The target was a response regulatory domain-containing protein from Fibrobacterota.

Target sequence: MATILIIDDDEQFNLMMKTALEVKGYEVETASNGREAKTLYQNKKYDVIVTDIIMPDVDGYEVILDLRRMGMSDRTIAVSAGGRTAADDYLLTAKHFDVAVTFNKPIDIQQFREKVEEIIKSHQ

Starting binder: QLYDDDEAVYRFAAVLMRRMYLKEKAEEEGGEESSEESRKNYEELQKIIDSMKDGPLKKVLQEGLDAVFSNKASVADVIDRTFDALKKIKAESQ

Predicted starting complex, target first:
Amino acid sequence: MATILIIDDDEQFNLMMKTALEVKGYEVETASNGREAKTLYQNKKYDVIVTDIIMPDVDGYEVILDLRRMGMSDRTIAVSAGGRTAADDYLLTAKHFDVAVTFNKPIDIQQFREKVEEIIKSHQ
Amino acid sequence: QLYDDDEAVYRFAAVLMRRMYLKEKAEEEGGEESSEESRKNYEELQKIIDSMKDGPLKKVLQEGLDAVFSNKASVADVIDRTFDALKKIKAESQ
Repeated sequence: MATILIIDDDEQFNLMMKTALEVKGYEVETASNGREAKTLYQNKKYDVIVTDIIMPDVDGYEVILDLRRMGMSDRTIAVSAGGRTAADDYLLTAKHFDVAVTFNKPIDIQQFREKVEEIIKSHQ
Repeated sequence: QLYDDDEAVYRFAAVLMRRMYLKEKAEEEGGEESSEESRKNYEELQKIIDSMKDGPLKKVLQEGLDAVFSNKASVADVIDRTFDALKKIKAESQ
């Protein structure tokens, strides 16, 4: 029914998030880099797009900017990588970039699913 | 290509955040940002600034770039300054 794209270079993260959303009845696709993701979201409309902020070939900020130009900011969830700068990435993204919500890894799955549901319902 | 003020600021911030992250990852592995990587990042940021109309916002981005690459300001401080300047200019034009 609702279709979700998850963009992260960590295959274990993608599988975990896909599984957590599929049990709610969502159709979930994954991409392991920004280039693969760009092909997908340029050719298909997703109800929610989840992107890691840093990826090898196309960083998640470029994905966020693409989605903003497409009018998709209120369907975009950003995920901040863990590490020494994670607080800065999280705060700066949440404060300044147009996204529906930002999460830090490790993800609170219940809170994440609630936000996905909120986004989908707001566009019904 | 000429970016509008919003897009220029967003792109400038994105390049700085990516550089900050990658530089820290290199340090974790016992390395550092190479001179070539540093030059490419500076040129990318300078290109964004050069595409902007002359004015106070362009000056804020230029000062921020110079401050980051001379280690006189943090990336977070510069990003906050550039978004504050963008917000101020948009408020004045309305």

All structures and outcomes here are computed predictions, and none was confirmed by experiment.

## Variant 1

Relative to the starting design, the first incumbent, Glu7Gln + Tyr10Gln + Glu24Asn + Glu28Trp was predicted to disfavor complex formation. Binder Tyr10 had rested against target Leu65, Arg68 and Phe97, and binder Glu7 had formed a salt bridge with target Arg69. Losing both ring and charge plausibly hurt, but the variant could not be placed reliably, and it was dropped.

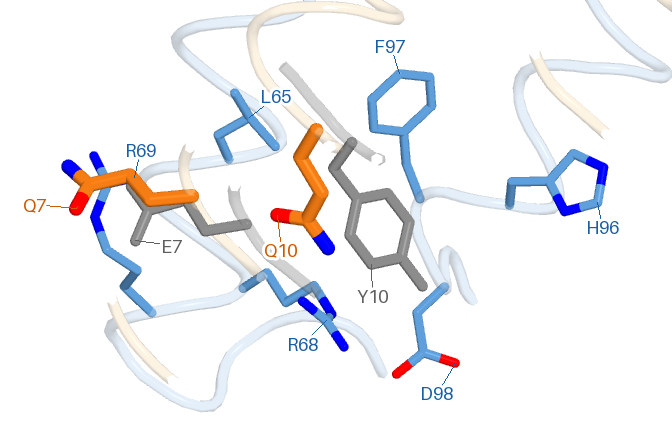
Tyr10Gln and Glu7Gln near target Leu65, Arg68, Arg69 and Phe97, with old side chains gray, new ones orange and target residues blue. Only one of the repeated predictions is pictured each time, with dashes for its possible hydrogen bonds; the text counts only contacts that most of the models share.

## Variant 2

Ala13Trp + Arg18Asn + Glu28Asp + Ala76Phe made predicted binding far weaker and was set aside. Binder Ala13 had sat against target Phe97, and binder Arg18 against target Asp59. Tryptophan may have been too large for a methyl group's place, though there was no trustworthy complex in which to check.

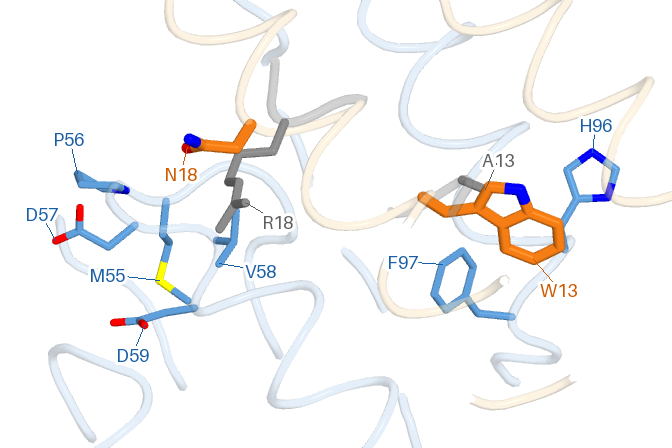
Arg18Asn and Ala13Trp with target Val58, Asp59, His96 and Phe97.

## Variant 3

The Asp6Leu + Arg18Glu + Ala76Leu variant was modelled as binding far less tightly than the incumbent, which stayed. No dependable binding geometry emerged. Leucine could not keep binder Asp6's salt bridge to target Arg68, and a glutamate at position 18 may have been repelled by target Asp59.

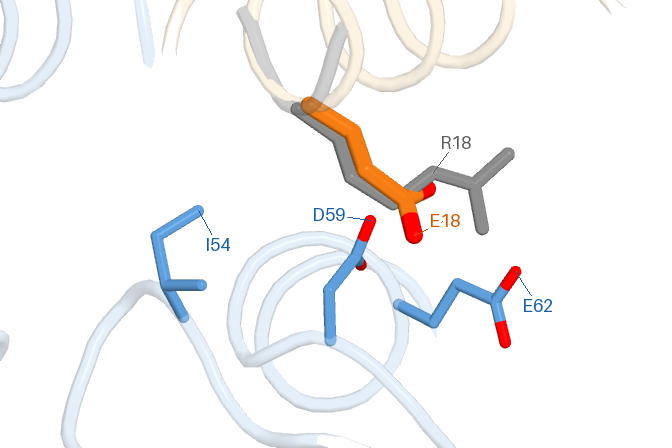
Arg18Glu, laid onto the earlier design's pose, beside target Ile54, Asp59 and Glu62.

## Variant 4

The Ala14Ile + Glu92Ala + Ser93Leu mutations greatly boosted predicted affinity, and all were carried forward. In the binder's first helix, Ala14 had touched target Tyr61 and Phe97; isoleucine kept those contacts and reached Leu65. Binder positions 92 and 93 made no lasting contact before or after, so better filling of this hydrophobic patch was the likeliest explanation, although Ala14Ile was never tested alone.

The neighbors adjusted too. Binder Tyr10 gained a hydrogen bond to target Arg68, which lost its salt bridge to binder Asp6, and binder Met17 moved from target Leu92 and Phe97 to Tyr90 and Thr93.

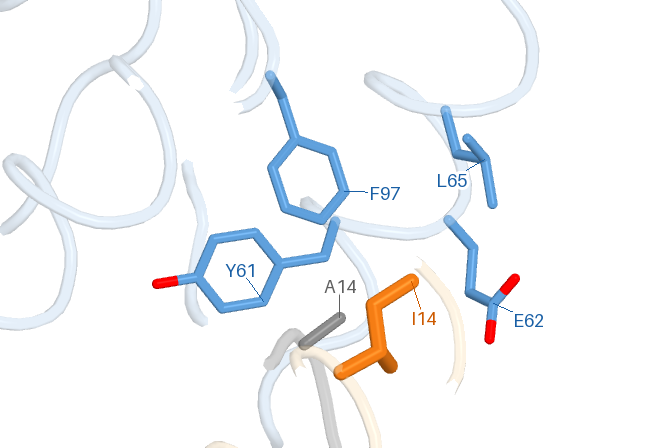
Ala14Ile among target Tyr61, Glu62, Leu65 and Phe97.

## Variant 5

With Met20Phe + Tyr21His + Ala76Ile + Asp80His, computed binding got better, and this became the incumbent. Binder Phe20 kept methionine's contact with target Tyr90 and added Asp89. Binder His21 stayed against target Ile54, Asp57, Val58 and Tyr90, giving up tyrosine's packing and backbone hydrogen bond at Pro56 for a hydrogen bond to Tyr90.

On the binder's fourth helix, Ile76 met target Asp89 as alanine had, while binder His80 preserved a hydrogen bond to target His96 and also leaned against it. The new rings may have offered broader contact, but the gain belonged to the whole set.

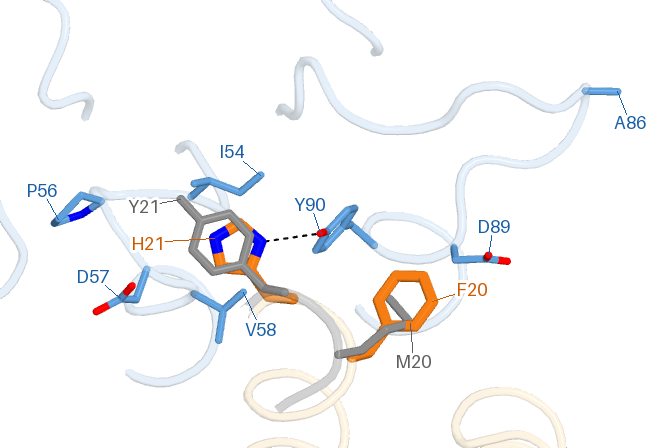
Tyr21His and Met20Phe with target Ile54, Pro56, Asp57, Val58, Asp89 and Tyr90.

## Variant 6

Checked in silico, Tyr10Ala + Arg11Gln + His21Phe looked like a large downgrade and was not kept. Binder Ala10 still touched target Leu65 and Phe97 but lost both packing and hydrogen bonding to Arg68, and binder Ala13 left target Phe97. Binder Phe21 retained histidine's neighbors but could not hydrogen-bond to target Tyr90, which bonded to binder Glu24 instead. Any relief from removing binder Arg11's positive charge near target Arg69 apparently did not compensate.

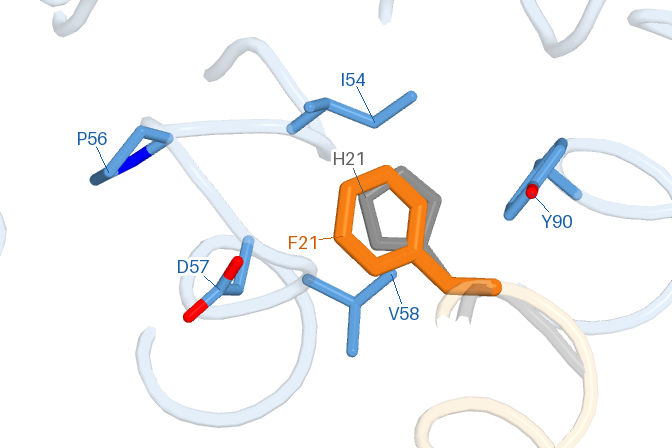
His21Phe with target Ile54, Pro56, Asp57, Val58 and Tyr90.

## Variant 7

Relative to the incumbent, Glu7Gln + Phe20Glu + Glu24Met + His80Asn was predicted to strongly disfavor complex formation, and it was discarded. Binder Gln7 only grazed target Arg69, without the salt bridge. Binder Glu20 lost the ring's contacts with target Asp89 and Tyr90, perhaps partly through repulsion between acids. Binder Asn80 kept the hydrogen bond to target His96 but not the packing, and binder position 24 remained marginal.

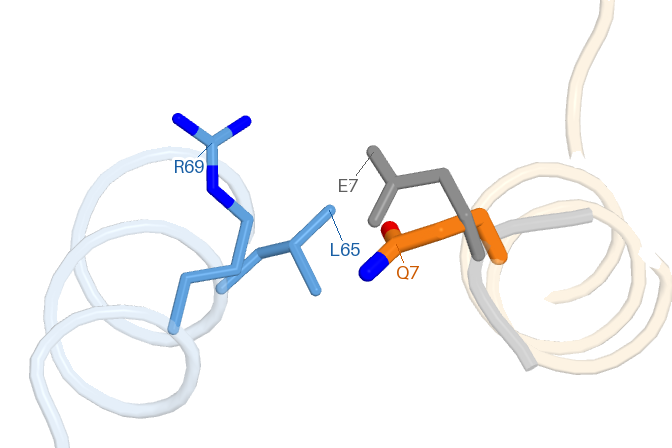
Glu7Gln beside target Leu65 and Arg69.

## Variant 8

Glu7Ala + Ile14Tyr + Ile76Trp + His80Phe made modelled binding much weaker, leaving the incumbent in place. Binder Ile14 had fitted among target Tyr61, Glu62, Leu65 and Phe97, where tyrosine may have been too bulky. The side chains that bonded to target Arg69 and His96 were also gone. With the variant's placement uncertain, these explanations remained conjecture.

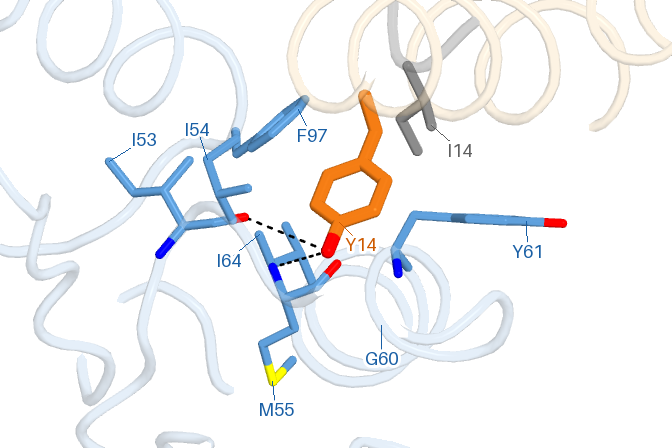
Ile14Tyr with target Ile54, Tyr61, Ile64 and Phe97.

## Variant 9

The Arg11Met + Ile14Val + Phe20Tyr + His21Asp variant was expected to bind far less tightly than the incumbent and went no further. The smaller binder Val14 touched only target Phe97, and binder Asp21 only target Val58, possibly also disfavored by nearby target Asp57. These losses seemed to outweigh binder Met11's new contact with target Leu65 and binder Tyr20's hydrogen bond to target Asp89.

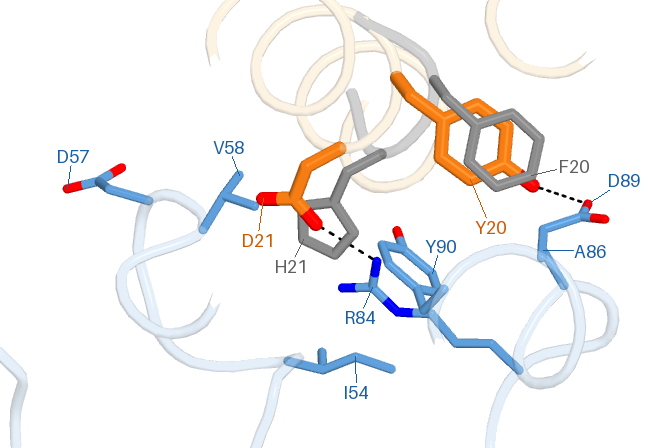
His21Asp and Phe20Tyr with target Asp57, Val58, Ala86, Asp89 and Tyr90.

## Variant 10

The Tyr10Trp + Met17Val + Arg18Ile + His80Thr mutations severely compromised predicted affinity and were rejected. Binder Trp10 lost target Leu65 and the hydrogen bond to Arg68, binder Val17 lost target Tyr61, and binder Thr80 left target His96. The whole binder shifted: its Ile18 settled against target Ile54 and Tyr61, while its unchanged Phe20 came away from target Asp89 and Tyr90. The new contacts appeared to be a poor trade for the old seating.

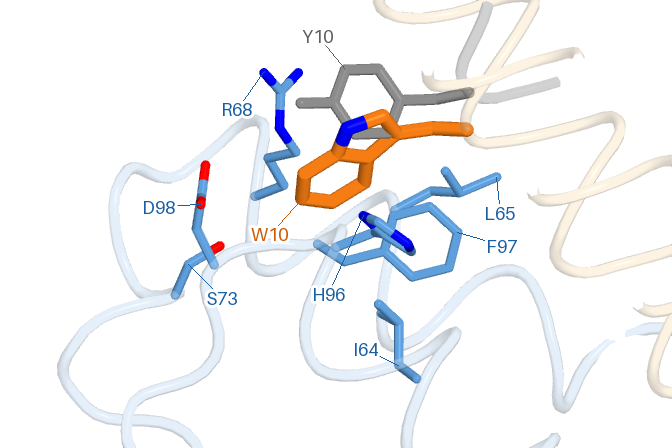
Tyr10Trp with target Leu65, Arg68, His96 and Phe97.

## Variant 11

As for Arg11Phe + Ile14Pro + Arg18Glu, computed binding got much worse, and the incumbent stood. Proline lacks the amide hydrogen that a helix needs, so it may have distorted the binder's first helix just where Ile14 had met target Tyr61, Leu65 and Phe97. The predicted complex was too uncertain to confirm this.

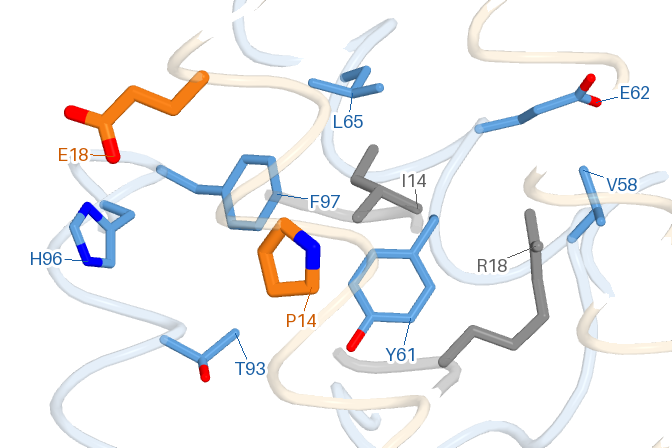
Ile14Pro and Arg18Glu with target Val58, Tyr61, Glu62, Leu65 and Phe97.

## Variant 12

In silico, Tyr10Ile + His21Glu + His80Arg + Phe83Tyr looked like a major downgrade and was dropped. It replaced binder Tyr10, His21 and His80, rings that had combined packing with hydrogen bonds to target Arg68, Tyr90 and His96, respectively. That dual role was probably hard to reproduce, although no convincing arrangement emerged to show which loss mattered.

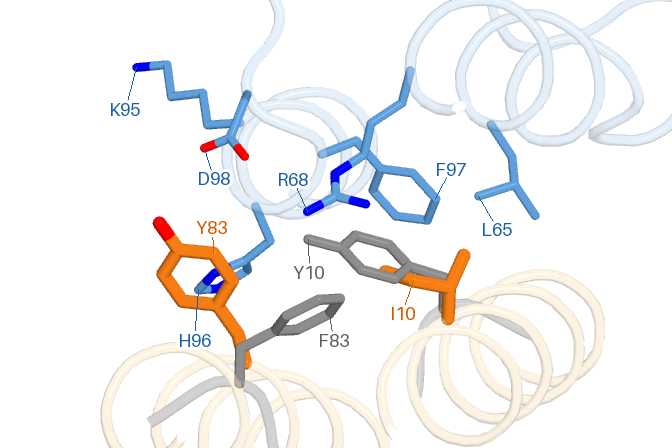
Tyr10Ile and Phe83Tyr, laid onto the earlier design's pose, with target Leu65, Arg68, His96 and Phe97.

## Variant 13

Against the incumbent, Met17Trp + Arg18Gln + Phe20Tyr + Phe83Ile was predicted to disfavor complex formation heavily, and it was not retained. The flexible binder Met17 had lain among target Tyr61, Tyr90 and Thr93, where a rigid indole might not fit. Binder Phe83 had covered target His96 and Phe97, which isoleucine might not reach. The variant's own contacts could not be reliably assigned.

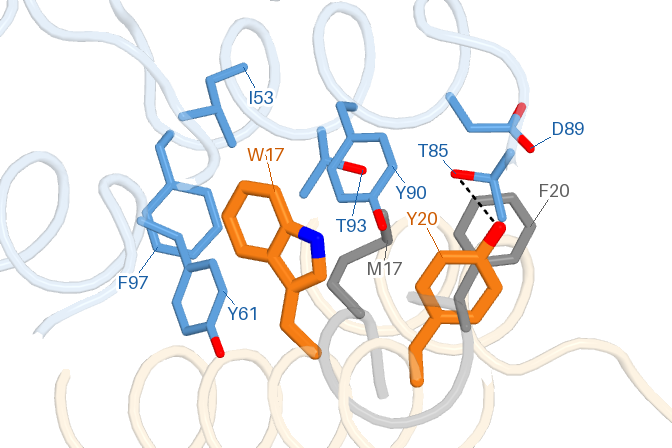
Met17Trp and Phe20Tyr with target Tyr61, Asp89, Tyr90 and Thr93.

## Variant 14

Arg18Gln + Phe20Trp + Glu24Phe + Ile76Thr made predicted binding far weaker and was set aside. Binder Trp20 held none of phenylalanine's contacts with target Asp89 and Tyr90, suggesting that aromatic character alone was insufficient. Target Val58 lost contact with binder positions 18 and 21. Binder Thr76 still met target Asp89, and binder Phe24 gained packing against target Arg84, without rescuing the design.

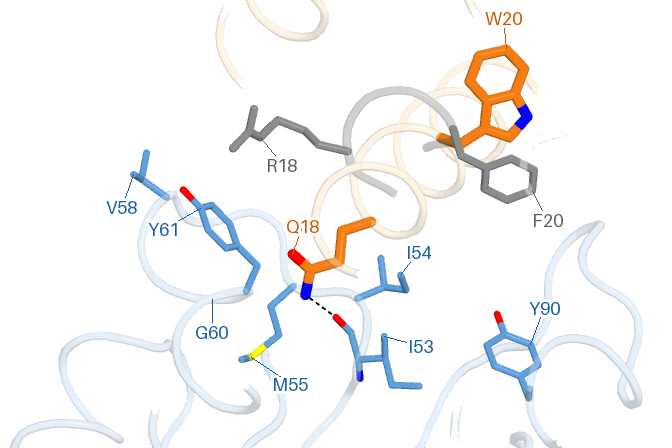
Phe20Trp and Arg18Gln with target Ile54, Val58, Tyr61 and Tyr90.

## Variant 15

The Asp6Glu + Glu7Asp + Glu43Asp + Asp77Thr variant was modelled as binding more tightly than the incumbent and replaced it. Binder Glu6, one methylene longer than the disengaged aspartate, formed a salt bridge with target Arg68, while the shorter binder Asp7 kept the bridge to target Arg69. Binder positions 43 and 77 stayed without persistent contact.

Binder Tyr10 and His21 also gained hydrogen bonds to the target backbone at His96 and Pro56, respectively, though binder Phe83 lost target Phe97. Better spacing of the acids was a plausible cause, but no mutation was isolated.

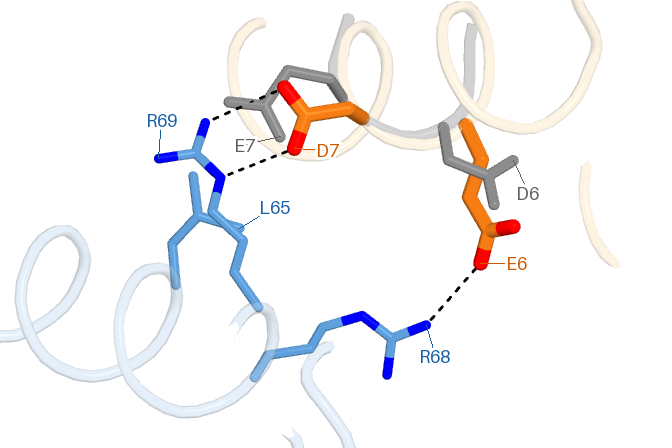
Glu7Asp and Asp6Glu with target Leu65, Arg68 and Arg69.

## Variant 16

The Glu6Arg + Phe20His + Glu24Arg + Phe83Tyr mutations sharply compromised predicted affinity and were not kept. Reversing the charge at binder position 6 removed the salt bridge to target Arg68. Binder His20 hydrogen-bonded to target Asp89 but gave up packing against Ala86, Asp89 and Tyr90, and the bonds to the target backbone at His96 and Pro56 disappeared. A hydrogen bond from binder Tyr83 to target Asp98 and a salt bridge from binder Arg11 to target Glu62 apparently could not make up the difference.

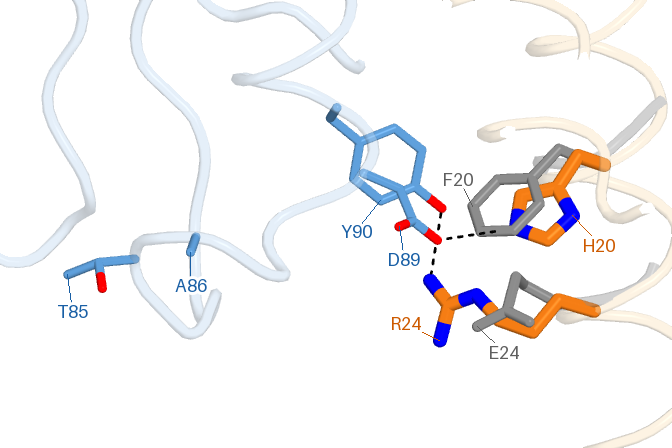
Phe20His and Glu24Arg with target Thr85, Ala86, Asp89 and Tyr90.

## What the predictions favored

Variant 15 was the best design overall, carrying its own mutations and those of variants 4 and 5. It was predicted to bind far better than the start, with a confidently modelled interface.

Final binder: QLYDDEDAVYRFAIVLMRRFHLKEKAEEEGGEESSEESRKNYDELQKIIDSMKDGPLKKVLQEGLDAVFSNKASVITVIHRTFDALKKIKAALQ

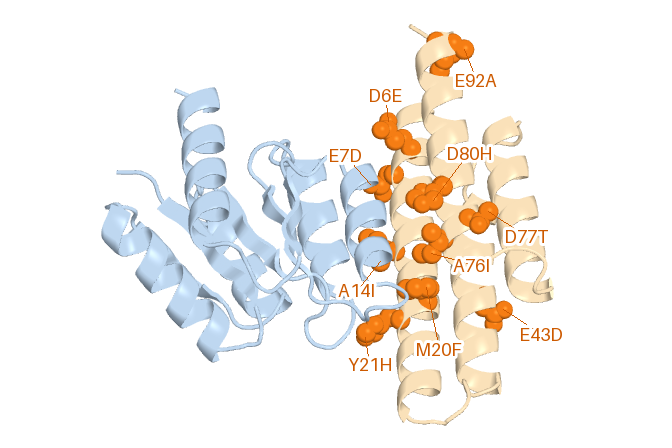
The final complex, with the target pale blue, the binder pale orange and side chains that differ from the start as orange spheres.

The binder's first helix carried most of the interface. At its center, the predictions favored Tyr10 and Ile14 against target Leu65 and Phe97, a small Ala13 beside them, and a flexible Met17 among target Tyr61, Tyr90 and Thr93. At one end they favored acids at binder positions 6 and 7, facing target Arg68 and Arg69. At the other they favored binder Phe20 against target Asp89 and Tyr90, with binder His21 both packing and hydrogen-bonding between target Tyr90 and the loop around Pro56. The binder's fourth helix added support, setting His80 and Phe83 against target His96, and binder Ile76 and Ile79 against target Asp89 and Thr93.

Because mutations always came in groups, the warnings remained inferences. Designs were predicted to fare worse when they replaced binder Tyr10, put tryptophan at 13 or 17, exchanged Ile14 for valine, tyrosine or proline, swapped Phe20 for something larger or more polar, placed an acid at 18 or 21, or removed the negative charge at 6 or 7. Overall, the predictions favored a closely fitted hydrophobic center flanked by complementary charges and hydrogen bonds.